The target is the uncharacterized protein blr1755 from Bradyrhizobium diazoefficiens.

Target sequence: MINLTDSAVNAIKSAISSSERRAGGLRVMIEAGGCNGFKYKMGIADEPKPDDTVIDCDGLKVFVDSKSREHLAGTTIDFVLAPESSGFTFHNPNAATNCSCGKSFG

Starting antibody Fv, with heavy (HC) and light (LC) chains each numbered sequentially: VH: QVQLVQSGAEVKKPGASVKVSCKASGYISPDLVINWMRQAPGQGLEWMGWIYPGKDKITYADKFQGRVTFTLDTSISTAYMELSRLRSDDTAVYYCARFDIYKPDENYWGQGTLVTVSS VL: DVVMTQSPLSLPVTLGQPASISCRSSQSVANSFGVVLLHWYLQKPGQSPQLLIYLLLFRASGVPDRFSGSGSGTDFTLKISRVEAEDVGVYYCMQARQVPYTFGQGTKLEIK

All structures and binding effects are computed predictions that await experimental testing.

## Design 1: LC position 33

LC p.Phe33Asn replaces a CDR-L1 ring that lies against target Ala15, Met42 and Phe88. The mutant is predicted to bind far more loosely than the starting design, which remains the baseline. It cannot be placed reliably on the target, probably because a small polar amide cannot cover this hydrophobic patch.

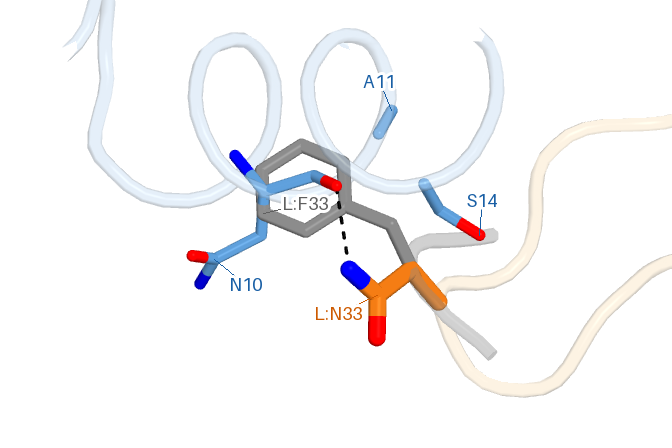
LC p.Phe33Asn, with the old binder overlaid on the new pose: old side chain gray, new orange, and target Asn10, Ala11 and Ser14 blue. The close-ups each come from a single predicted structure, whose polar contacts are dashed; the description keeps to bonds found in a majority of the models.

## Design 2: HC position 99

HC p.Phe99Trp enlarges a CDR-H3 residue with no stable target contact. The mutation pushes predicted binding upward and enters the baseline. Trp99 and HC Pro104 now meet target Leu81, and HC Ile101 forms a hydrogen bond with it, backbone to backbone. The larger ring may help seat the loop, outweighing contacts lost elsewhere.

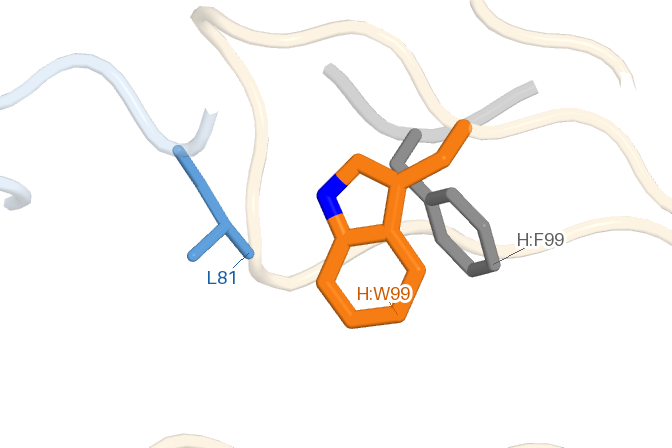
HC p.Phe99Trp beside target Leu81.

## Design 3: LC positions 32, 34 and 57

LC p.Ser32Lys, p.Gly34Asp and p.Leu57Asn come together. Ser32 has no lasting contact, the Gly34 backbone bonds to target Ser18, and Leu57 touches target Ser17. The combination is neutral for predicted binding and is not kept. Asp34 retains the bond and reaches target Ala15, Asn57 hydrogen-bonds to Ser17, and Lys32 stays free. LC Phe33, however, loses target Ala15 and Met42, possibly cancelling the gains.

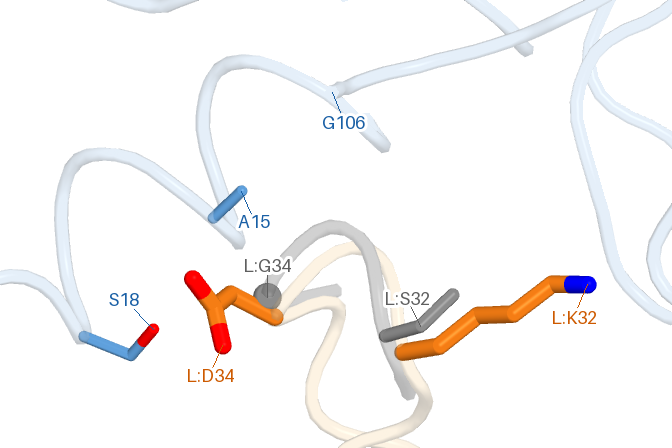
LC p.Gly34Asp and p.Ser32Lys with target Ala15, Ser18 and Gly106.

## Design 4: LC position 35

LC p.Val35Leu lengthens a side chain nestled among target Ala11, Phe79 and Phe88. This design is expected to bind more loosely, so valine stays. Leu35 misses Phe88, LC Phe33 loses target Gly43 and Ile44, and LC Val36 loses its backbone bond to target Ser14. The added bulk seems to displace the loop.

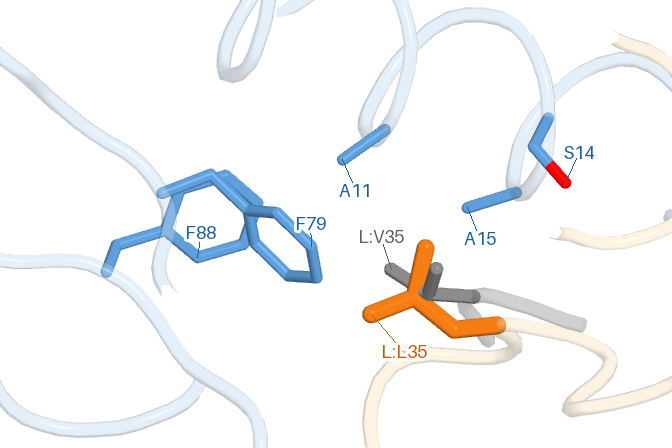
LC p.Val35Leu with target Ala11, Ser14, Phe79 and Phe88.

## Design 5: LC position 99

LC p.Val99Asn alters a CDR-L3 residue lacking any consistent contact. Computed binding hardly moves, and the baseline stands. Asn99 only grazes target Glu84, suggesting a peripheral position.

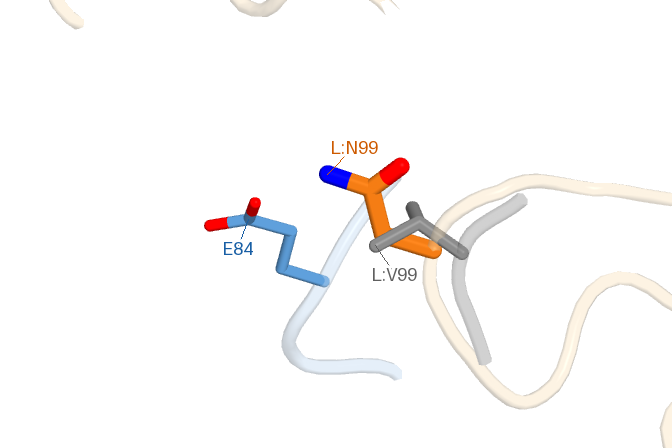
LC p.Val99Asn near target Glu84.

## Design 6: HC position 102, LC positions 57 and 58

HC p.Tyr102Arg accompanies LC p.Leu57Pro and p.Phe58Asn. Tyr102 rests on target Val80, Leu57 on target Ser17, and Phe58 on target Asn10 and Lys13. The set is favorable for predicted binding and becomes the baseline.

Arg102 keeps Val80 and adds a salt bridge to target Asp78. On the target helix, Pro57 touches Ser14 and Ser17, Asn58 bonds to the Asn10 backbone, and LC Leu56 gains a backbone bond to Ser14. Charge pairing and a stiffer CDR-L2 could both help, but their contributions cannot be separated.

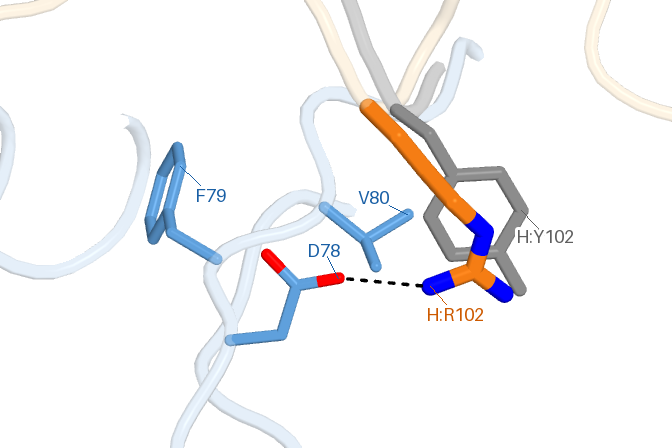
HC p.Tyr102Arg with target Asp78, Phe79 and Val80.

## Design 7: LC position 29

LC p.Val29Leu changes a residue that does not consistently reach the target. The mutant is modelled to bind much like the baseline and is set aside. Leu29 makes no stable contact either, and new neighboring contacts with target Phe105 and Gly106 apparently add little.

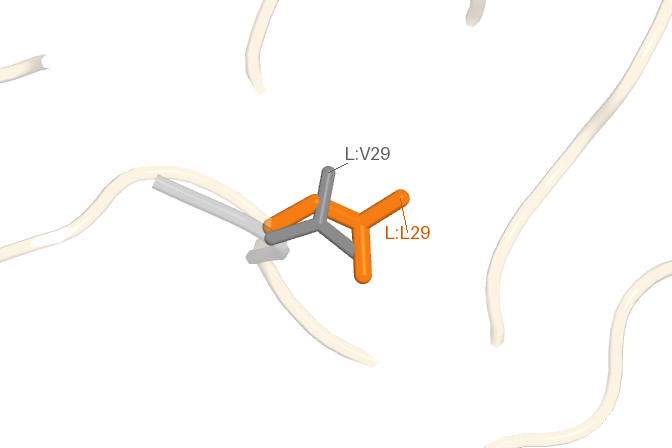
LC p.Val29Leu, with no target residue close enough to draw.

## Design 8: LC position 58

LC p.Asn58Leu removes the amide bonded to the backbone of target Asn10. The mutation pushes predicted binding downward and is dropped. Leu58 still touches Asn10 but cannot hydrogen-bond, while LC Val35 loses target Phe88 and LC Leu55 loses target Ala11. Leucine's shape may disturb the surrounding packing.

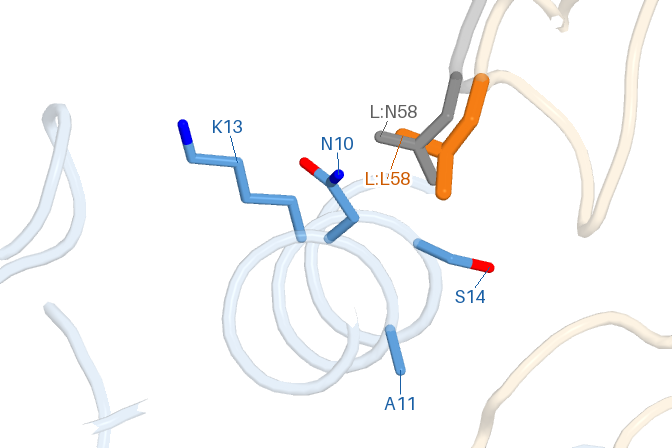
LC p.Asn58Leu with target Asn10, Ala11, Lys13 and Ser14.

## Design 9: HC position 99

HC p.Trp99Phe restores the starting residue where tryptophan now only brushes target Leu81. The reversion is neutral for computed binding, and Trp99 stays. Phe99 touches Leu81 just as lightly, while HC Pro104 loses target Ser7 and Leu81. Tryptophan's earlier advantage thus seems to depend on the surrounding sequence.

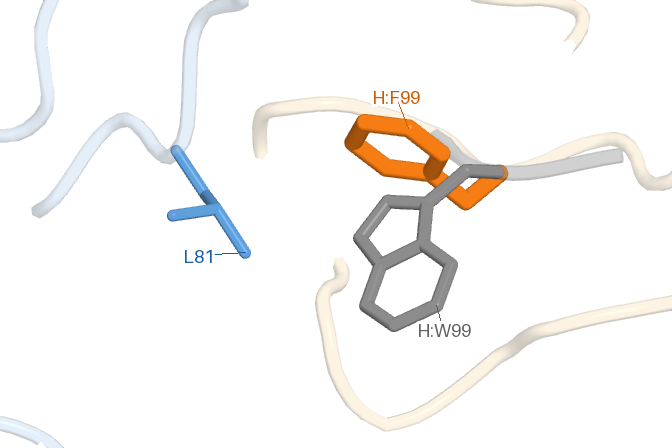
HC p.Trp99Phe beside target Leu81.

## Design 10: LC position 101

LC p.Tyr101His replaces a ring in marginal contact with target Pro83. The design is predicted to bind about as tightly as the baseline, which is retained. His101 hydrogen-bonds to the Pro83 backbone, perhaps gaining little over the bonds both groups would make with water.

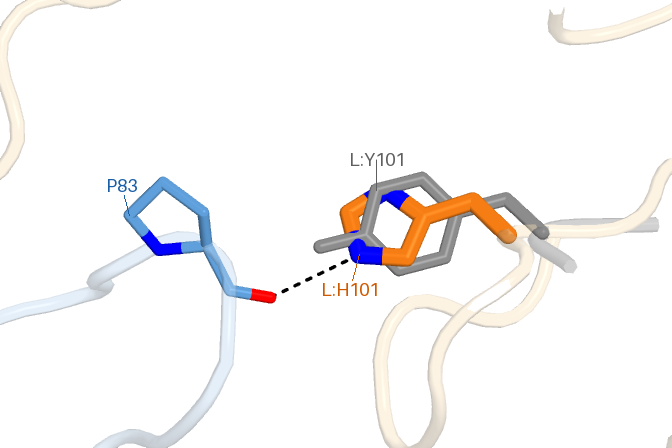
LC p.Tyr101His beside target Pro83.

## Design 11: HC positions 32 and 103, LC position 33

HC p.Leu32Asn and p.Lys103Arg join LC p.Phe33Tyr. Neither HC residue has a stable contact, whereas Phe33 covers target Ala15, Met42, Gly43, Ile44 and Phe88. Together the mutations lower predicted binding, and none is kept. The HC positions remain unengaged. Tyr33 holds only Phe88 of that patch, touches target Gly87 and hydrogen-bonds to target Lys103. Its hydroxyl may draw the ring out of the patch, although the effect is not isolated.

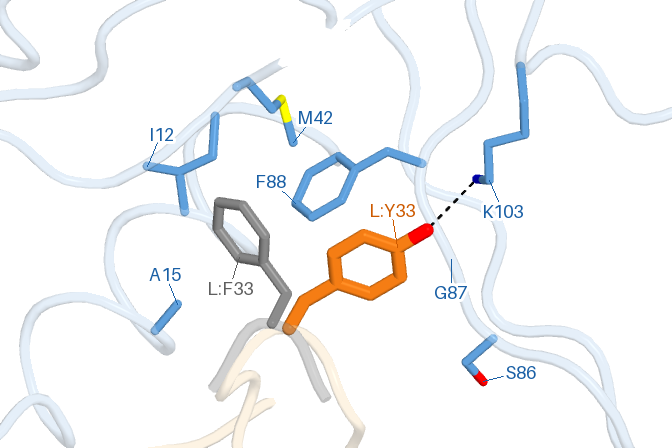
LC p.Phe33Tyr with target Ala15, Met42, Gly87, Phe88 and Lys103.

## Design 12: LC position 58

LC p.Asn58Ile replaces the asparagine that touches and bonds to target Asn10. The mutation is slightly favorable for predicted binding and joins the baseline. Ile58 lies against Asn10 without the bond, which therefore appears dispensable. Unlike leucine, it preserves the packing of LC Val35 and Leu55. Its β-branched shape may fit better, but the contacts do not explain the gain.

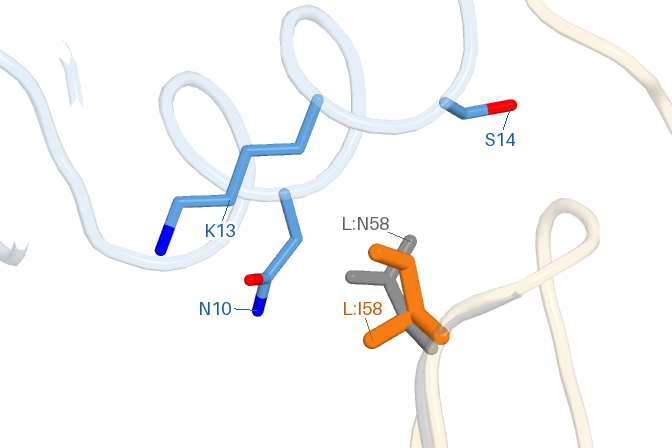
LC p.Asn58Ile with target Asn10, Lys13 and Ser14.

## Design 13: LC position 35

LC p.Val35Tyr puts a ring where valine meets target Ala11, Phe79 and Phe88. The mutant is expected to bind more loosely and is discarded. Tyr35 keeps both phenylalanines and bonds to the backbone of target Ser86, but loses Ala11. As with leucine, the side chain is probably too large.

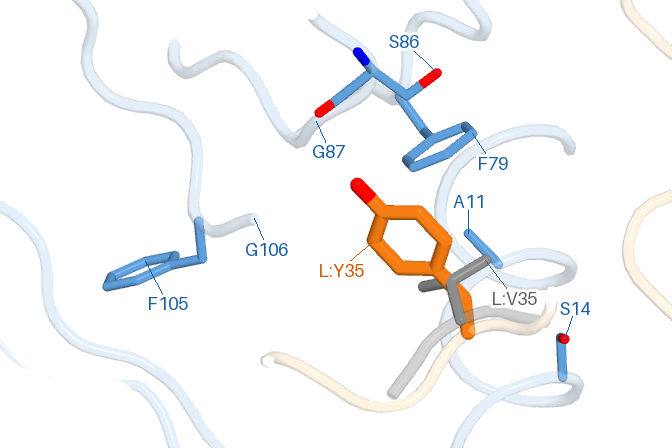
LC p.Val35Tyr with target Ala11, Phe79 and Ser86.

## Design 14: LC positions 33, 58 and 99

LC p.Phe33Tyr, p.Ile58Asn and p.Val99Leu alter residues touching the target's Met42 patch, Asn10 and Glu84, respectively. The combination pushes computed binding downward, leaving the baseline unchanged. Tyr33 again trades most of the patch for target Gly87 and Lys103, Asn58 regains its bond, and Leu99 skims target Pro83. Tyrosine is a plausible cause, but reverting Ile58 or enlarging Val99 may contribute.

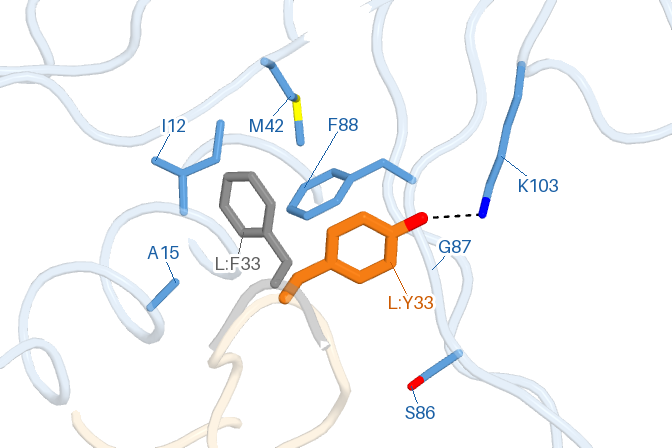
LC p.Phe33Tyr among target Ala15, Met42, Gly87, Phe88 and Lys103.

## Design 15: LC position 31

LC p.Asn31Asp adds a charge where asparagine lightly touches target Phe79 and Ser86. The mutation is neutral for predicted binding and is not adopted. Asp31 keeps only the glancing Phe79 contact, probably too slight for its charge to matter.

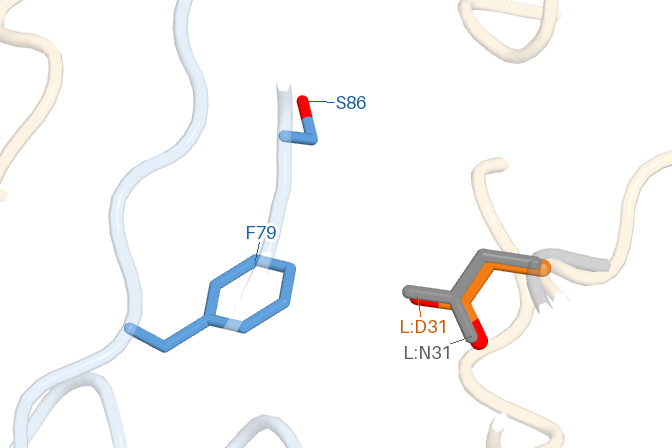
LC p.Asn31Asp near target Phe79 and Ser86.

## The best design and the target's preferences

Design 12 is the best overall and is predicted to bind far better than the start. Relative to that sequence, it carries HC p.Phe99Trp and p.Tyr102Arg with LC p.Leu57Pro and p.Phe58Ile.

Final sequence: VH: QVQLVQSGAEVKKPGASVKVSCKASGYISPDLVINWMRQAPGQGLEWMGWIYPGKDKITYADKFQGRVTFTLDTSISTAYMELSRLRSDDTAVYYCARWDIRKPDENYWGQGTLVTVSS VL: DVVMTQSPLSLPVTLGQPASISCRSSQSVANSFGVVLLHWYLQKPGQSPQLLIYLLPIRASGVPDRFSGSGSGTDFTLKISRVEAEDVGVYYCMQARQVPYTFGQGTKLEIK

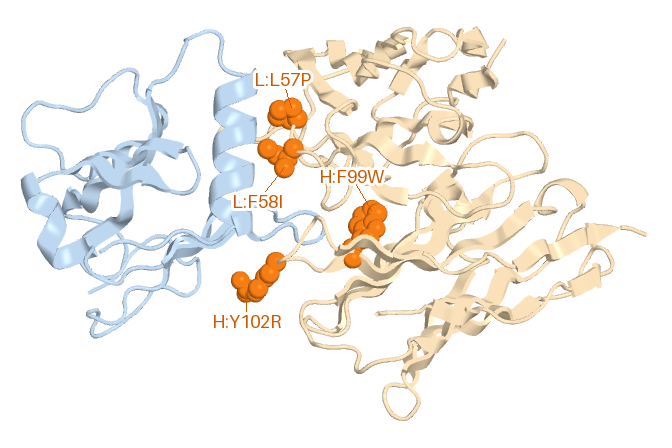
The final complex, with the target pale blue, the binder pale orange and side chains that differ from the start as orange spheres.

The predictions favor a nonpolar ring, phenylalanine, at LC 33 and a compact valine at LC 35, covering the hydrophobic surface around target Phe88. Along the target helix, they favor backbone hydrogen bonds to Ser14 and Ser18, with isoleucine at LC 58 slightly ahead of asparagine. HC Ile101 and Pro104 hold target Leu81, while HC Val33, Trp50 and Tyr52 surround target Pro83. HC Arg102, paired with target Asp78, and LC Pro57 are supported only as part of a group; with that group present, either tryptophan or phenylalanine serves at HC 99.

The predictions argue against polar groups at LC 33, larger residues at LC 35 and leucine at LC 58. Added hydrogen bonds at the rim bring little predicted benefit, and they do not appear to repay lost hydrophobic packing.